# Editing a nanobody against the copper chaperone PCu(A)C

The target is the copper chaperone PCu(A)C from an Alphaproteobacteria bacterium.

Target sequence: MKISHCTFLFLLSVFFMGANAHAEHNCARDAFAFASLKGVAHGAAFMTLHNPTKHEWNITKVTSDRAARTELHDHEHNAQGVMRMVHLKQLTIPAGASVSLAPSGKHVMLFDVKTPLVAGESFTVVFSDNNHIVCTVPITVRDR

Starting nanobody, numbered sequentially rather than by an antibody scheme: EVQLVESGGGLVQAGGSLRLSCVASGIDLDDIINAWYRQPPGNERDWVATIFHDSTTYADSVKGRFTVSRDNAKNTLYLQMNSLEPEDTATYYCWDFPFQIWGQGTLVTVSS

Folding the sequences together gives this model.
Amino acid sequence: MKISHCTFLFLLSVFFMGANAHAEHNCARDAFAFASLKGVAHGAAFMTLHNPTKHEWNITKVTSDRAARTELHDHEHNAQGVMRMVHLKQLTIPAGASVSLAPSGKHVMLFDVKTPLVAGESFTVVFSDNNHIVCTVPITVRDR
Amino acid sequence: EVQLVESGGGLVQAGGSLRLSCVASGIDLDDIINAWYRQPPGNERDWVATIFHDSTTYADSVKGRFTVSRDNAKNTLYLQMNSLEPEDTATYYCWDFPFQIWGQGTLVTVSS
Repeated sequence: MKISHCTFLFLLSVFFMGANAHAEHNCARDAFAFASLKGVAHGAAFMTLHNPTKHEWNITKVTSDRAARTELHDHEHNAQGVMRMVHLKQLTIPAGASVSLAPSGKHVMLFDVKTPLVAGESFTVVFSDNNHIVCTVPITVRDR
Repeated sequence: EVQLVESGGGLVQAGGSLRLSCVASGIDLDDIINAWYRQPPGNERDWVATIFHDSTTYADSVKGRFTVSRDNAKNTLYLQMNSLEPEDTATYYCWDFPFQIWGQGTLVTVSS
């Protein structure tokens, strides 16, 4: 008894390997925090955020396992040009746009860091649009 | 321009008192973290005290002798130093977070 030849169905199925596995990986550059100073239980993280998607981001939440509480902050200027720190409840990043998070501007505040930040360590900051994660950022700790 | 300017240092005998001031310009000290550090001659800068909102913390070597406070109306950070010891001799710096700006310092010399 001969086993019948399987019909070769030549499916021209282009295998689109999902390039989406690291979408949130390409969403930041130059991400760092300074090593902790003795006596200060708080930190800040800085980076350039980039929205590589075709959809606007409305970031309403930032988290990190390294801190008890994590917030986006910015500075306001009064009529005399005096800056004060304010909590940002939302950060909007248009499709394809970038936003700089820097000491004199918008930044990530890390409240009650669980262990002091030591140069050479890495930790993660996660940005979410409501309940949807849009960007996960590895932060490198460096000397002052 | 953002600046922190310390003043109130000087020469004082052991057991004496001094109050240091740190006046900020270009930033509002309200709702940020402020700290005092000191650098003894020939040594590294060391932490003295931190204030954030109503919470204060102190290095063990100054607990009960030093008090950090802030006057938001004057945009000024204070360090009240009582029962001064020769080991308190240092240049005292104020510092802020998150801007991480240092003042130029004010020298305190405690003679025995």

All structures and binding outcomes here are computed predictions, untested by experiment.

## I33V and Q100D

The nanobody's I33, in CDR1, rests against target H42, while its Q100, in CDR3, touches target F34 and hydrogen-bonds to R144. What do I33V and Q100D do together?

The modelled interaction gets much stronger, and this variant becomes the template for further edits. V33 still meets H42, while D100 gives up F34 and forms a salt bridge with R144. Pairing opposite charges may help, but the gain cannot be assigned to either edit alone.

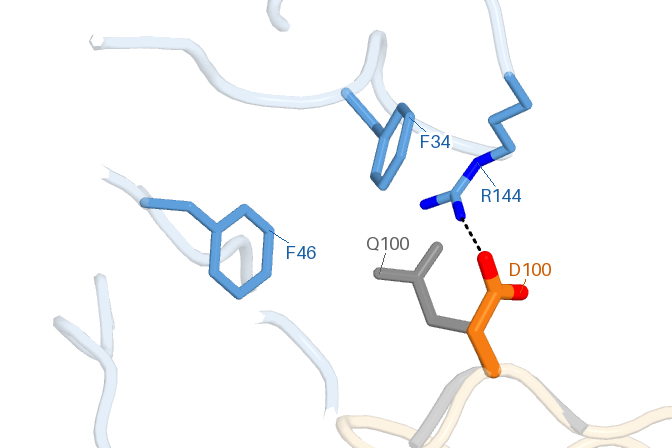
Q100D beside target F34, F46 and R144, with the old side chain gray, the new one orange and the target's residues blue. Here and below, any dashes link polar atoms that lie close in one sampled model; the text follows the consensus of the predictions, so the two can differ.

## F52W and P98R

In CDR2, F52 lies against target H42 and F111, and in CDR3, P98 meets target M85, H107 and M109. How does a variant with F52W and P98R fare?

Its predicted interaction is weaker, so the template stays. W52 keeps the same partners. R98 hydrogen-bonds to target H75 and retains M85 but loses H107 and M109, and binder I32 comes away from M85. A long, charged side chain may suit this methionine-rich patch poorly, though the bulkier W52 could also contribute.

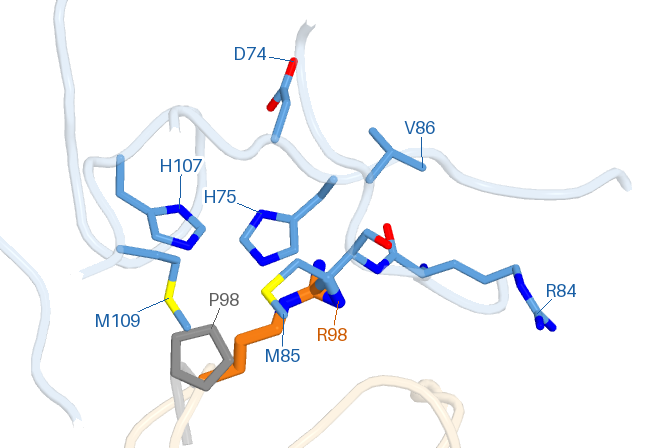
P98R among target H75, M85, H107 and M109.

## G26V and D28Y

CDR1 residues G26 and D28 both form backbone hydrogen bonds with target M83, and D28 also makes a salt bridge with target R84. What follows from G26V and D28Y?

The modelled interaction weakens, and neither edit is kept. Both new residues touch M83, but their backbone bonds and the salt bridge are gone. Binder I27 now bonds to the M83 backbone and, along with L29, touches target V82. The loop seems to shift into a less favorable pairing with this target strand.

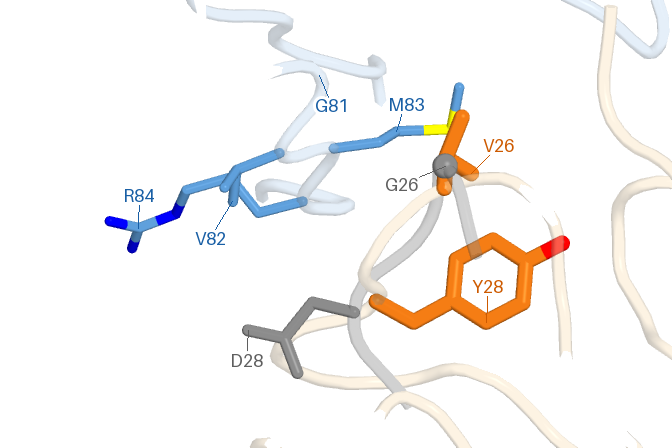
G26V and D28Y along target G81, V82, M83 and R84.

## I27L and F97I

I27 in CDR1 leans on target M83, and F97 in CDR3 covers target H42, G43, A44 and M109. Where do I27L and F97I lead?

They give a much weaker modelled interaction, leaving the template as it is. L27 only grazes target V82 and M83, I97 loses A44, and binder F52 parts from H42. Both edits preserve hydrophobic character, so shape is the likelier problem, at either position or both.

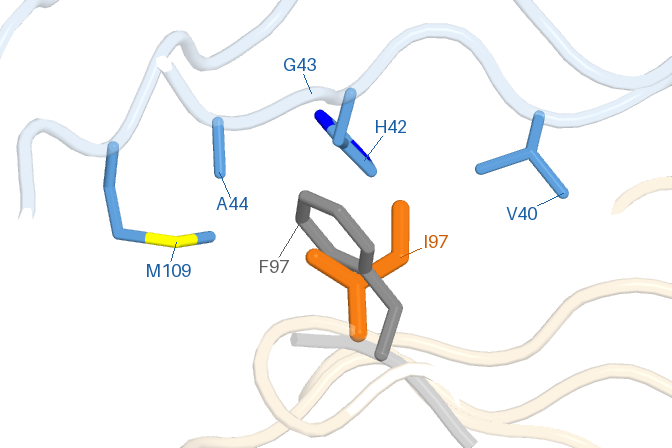
F97I near target V40, H42, G43, A44 and M109.

## F97L

What if the same binder ring, lying over target H42, G43, A44 and M109, is replaced through F97L alone?

The predicted interaction is about as strong as before, and the template keeps F97. Leucine holds H42, G43 and M109 but not A44, and binder P98 loses its touch on M109. The aromatic ring appears dispensable in this setting.

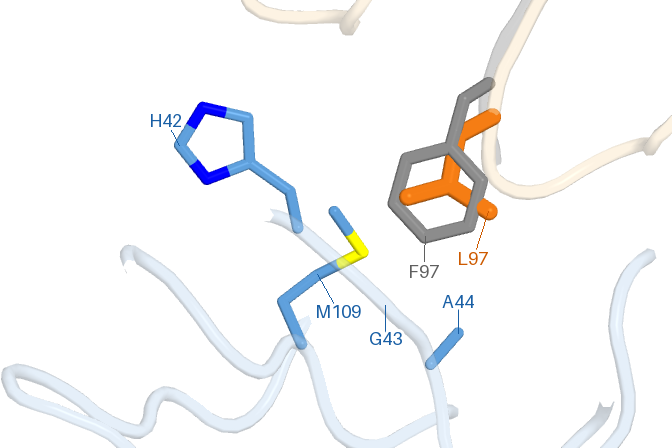
F97L against target H42, G43, A44 and M109.

## I32R and P98I

I32 in CDR1 touches target M85, and P98 in CDR3 sits against target M85, H107 and M109. What is the effect of I32R with P98I?

The modelled interaction gets stronger, and both edits enter the template. R32 trades M85 for a hydrogen bond to target H75, while I98 keeps proline's partners and adds target P103. Binder F97 gains target V40 and binder F99 gains target S104, although F52 leaves target H42.

The arrangement plausibly works because arginine reaches H75 while position 98 stays nonpolar, unlike in P98R. Each edit's share is unknown.

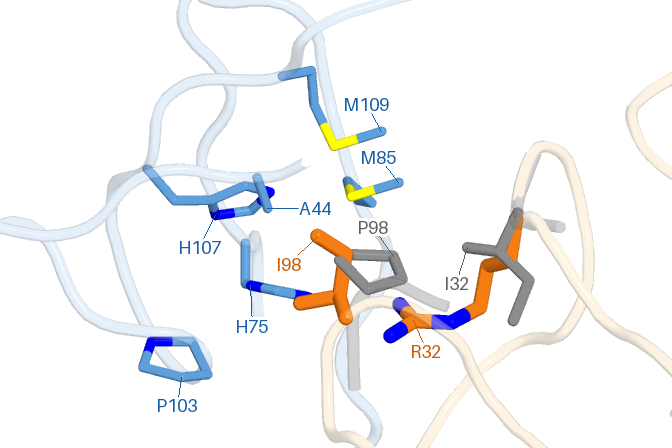
P98I and I32R with target H75, M85, P103, H107 and M109.

## V33K and F97D

Binder V33 touches target H42, and binder F97 now spans target V40, H42, G43, A44 and M109. How does the complex respond to V33K and F97D?

The computed interaction becomes far weaker, and the edits are dropped. The nanobody cannot be placed reliably on the target, so there are no new contacts to read. A likely cost is stripping water from charged groups where nonpolar side chains sit in the template.

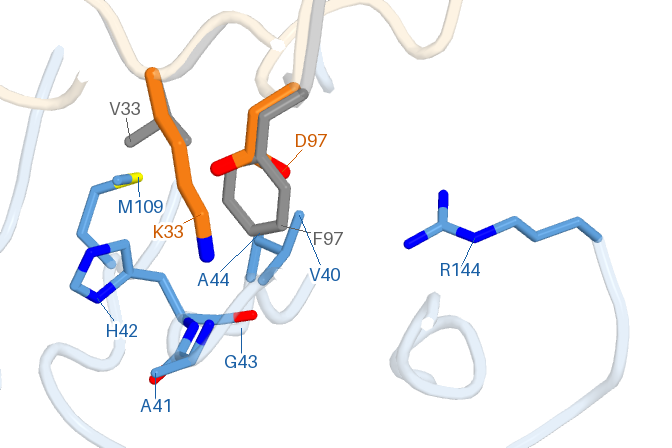
F97D and V33K laid onto the template's pose, near target V40, H42, G43 and M109.

## V33G and F97L

With binder V33 still on target H42, and binder F97 over target V40, H42, G43, A44 and M109, what comes of V33G and F97L?

Predicted strength is essentially unchanged, as is the template. G33 has no stable partner, and L97 touches only H42. Binder F52 picks up H42 and M109, and D100 picks up target F34, while F99 loses target H75. These gains and losses may roughly cancel.

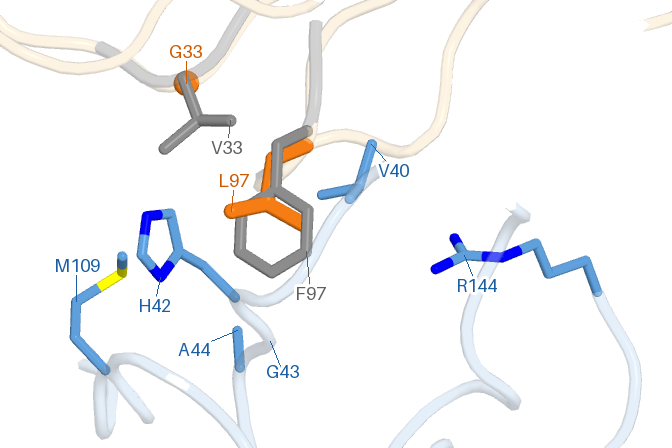
F97L and V33G beside target V40, H42, G43, A44 and M109.

## G26Y and D100E

The binder's G26 bonds through its backbone to target M83, and its D100 pairs with target R144. What happens with G26Y and D100E?

This variant interacts more weakly in the model and is set aside. Y26 preserves the backbone bond, and E100 preserves the salt bridge while adding target F34. Binder I98 loses target M85, but the contacts offer no clear explanation for the decline.

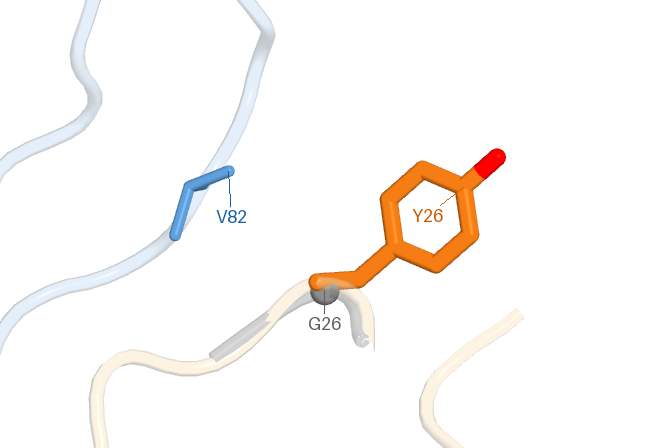
G26Y next to target V82.

## F97L alongside R32 and I98

In the template carrying R32 and I98, F97 contacts target V40, H42, G43, A44 and M109. What does F97L alone do here?

The modelled interaction strengthens, and L97 joins the template. Leucine touches just H42 and G43, but binder F52 returns to H42 and binder D30 forms a salt bridge with target R84. The smaller side chain may let the surrounding loops settle.

Since F97L makes little difference before I32R and P98I, its value appears to depend on context. This variant also differs from the V33G and F97L variant only in retaining V33, which suggests that the valine contributes.

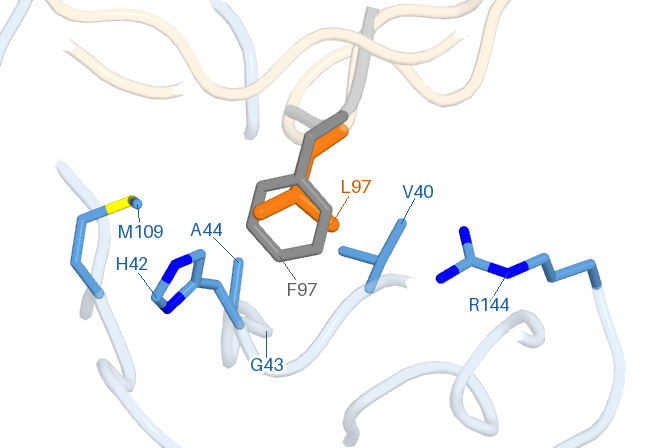
F97L with target V40, H42, G43, A44, M109 and R144.

## D28W and L97E

Binder D28 holds the backbone of target M83 and pairs with target R84, while binder L97 rests on target H42 and G43. How do D28W and L97E play out?

A weaker predicted interaction results, so neither carries forward. W28 keeps the backbone bond and lies against target V82 and R84, without a salt bridge. E97 keeps leucine's partners and hydrogen-bonds to the G43 backbone. Losing a charge pair, partly burying a carboxylate, or both may outweigh the added contacts.

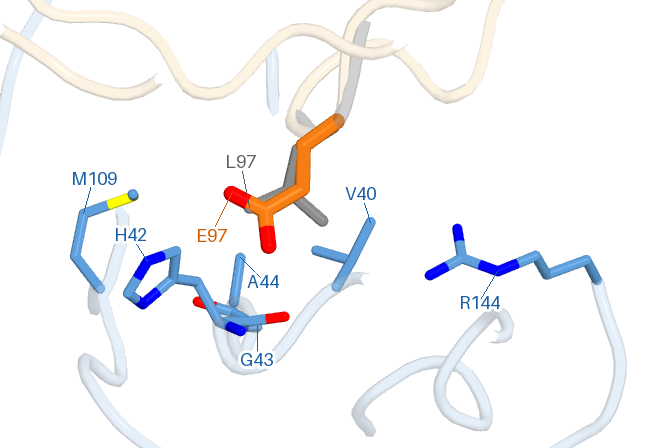
L97E near target V40, H42, G43 and M109.

## L97P

L97 sits in CDR3 against target H42 and G43. What does L97P change?

The modelled interaction gets much weaker, and leucine stays. P97 leaves both partners and merely brushes target R144, which binder W95 now touches too. Binder T50 loses its hydrogen bond to the backbone of target G39, and binder I98 loses target P103. Proline restricts the backbone and probably bends CDR3, disturbing contacts beyond its own.

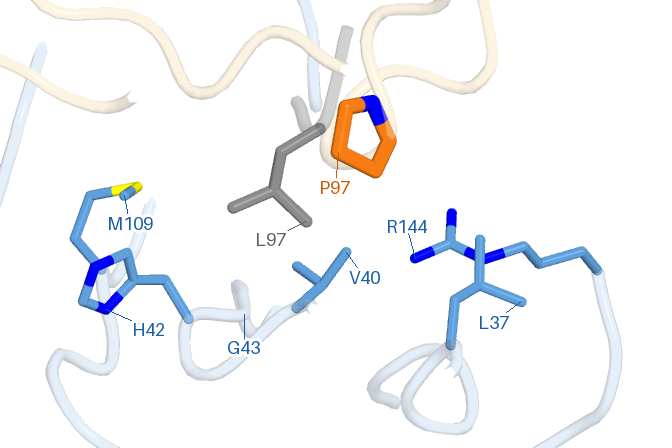
L97P among target L37, V40, H42, G43 and R144.

## I27V

I27 in CDR1 lies against target M83. How does I27V, which removes one carbon, compare?

The computed interaction holds about level, and the template retains I27. Valine still reaches M83. Like isoleucine, and unlike leucine, it branches next to the backbone, which may preserve the fit along the target strand.

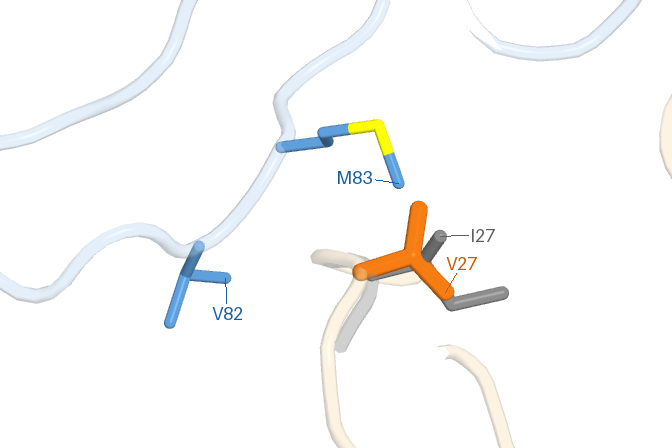
I27V beside target V82 and M83.

## D31F and D100L

D31 in CDR1 only skims target R84 and M85, whereas D100 in CDR3 has a salt bridge with target R144. What do D31F and D100L bring?

The interaction is predicted to weaken, and the template stands. F31 spreads over target H73, M85, V86 and H87. L100 touches target F34 in place of R144, and binder F52 loses target H42. The new packing may not repay the loss of a polar partner for R144, though F31 could carry its own cost.

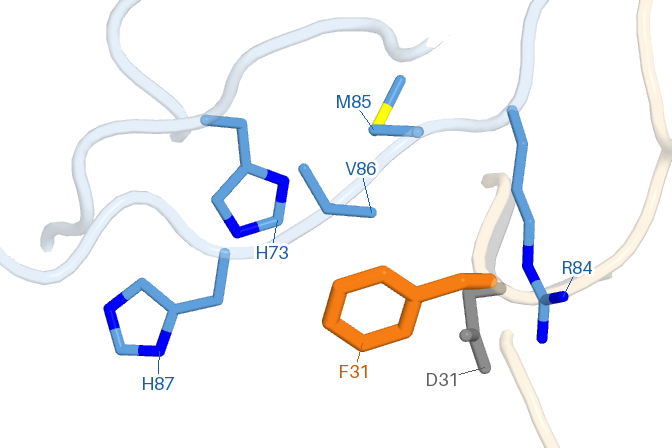
D31F with target H73, R84, M85, V86 and H87.

## D100Q

Binder D100 lies against target R144 and pairs with its charge. What happens when D100Q restores the starting glutamine?

Modelled strength hardly moves, and D100 remains. Q100 hydrogen-bonds to R144 and touches both it and target F34. A neutral polar partner thus seems sufficient in this template, which cautions against crediting the first variant's large gain to the salt bridge alone.

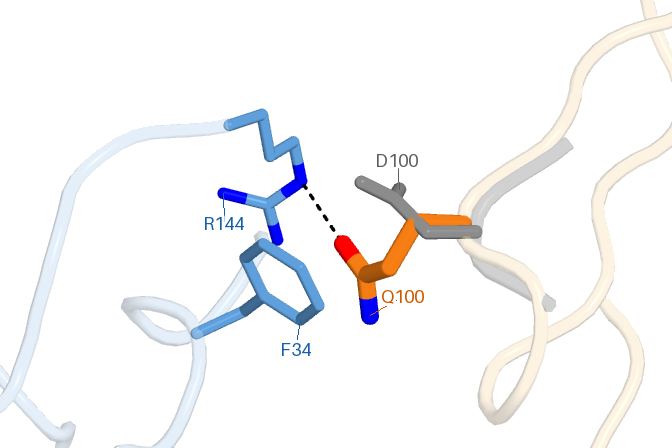
D100Q beside target F34 and R144.

## The design with I32R, I33V, F97L, P98I and Q100D

The best design overall carries these five edits. Its modelled interaction is much stronger than the starting nanobody's, and its interface is predicted with confidence.

Final sequence: EVQLVESGGGLVQAGGSLRLSCVASGIDLDDRVNAWYRQPPGNERDWVATIFHDSTTYADSVKGRFTVSRDNAKNTLYLQMNSLEPEDTATYYCWDLIFDIWGQGTLVTVSS

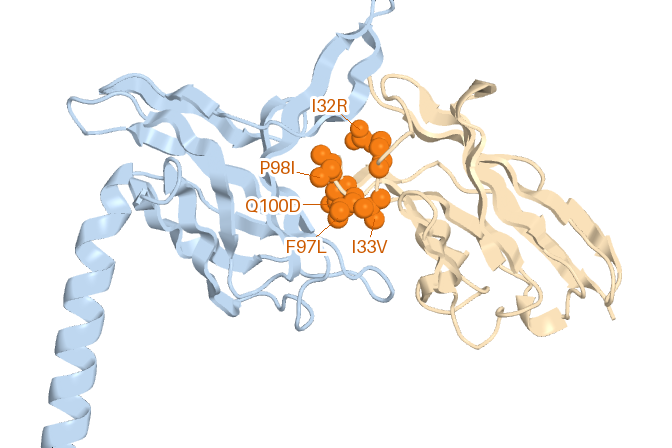
The whole final complex, with the target pale blue, the binder pale orange and the side chains that differ from the start as orange spheres.

What does this target want from a binder?

Along the target strand bearing M83 and R84, the predictions favor backbone pairing through binder G26 and D28, isoleucine or valine at 27, and aspartates at 28 and 30 to meet R84.

Around target H42, they favor nonpolar side chains at binder V33, F52 and L97. Leucine's advantage at 97 appears alongside R32, which bonds to target H75, and I98, which covers target P103, H107 and M109. Target R144 is served about equally by aspartate or glutamine at binder position 100.

Binder Y37, D46, W47, T50, W95 and W102 hold the target loop from L37 to V40, and binder F99 touches target H75, M83, P103 and S104. These positions are never edited, so their preferences are unknown.

The predictions most clearly disfavor proline at 97. With less certainty, because the edits come in pairs, they also argue against charges at 33, 97 or 98, bulky replacements at 26 and 28, and leucine at 27 or 100.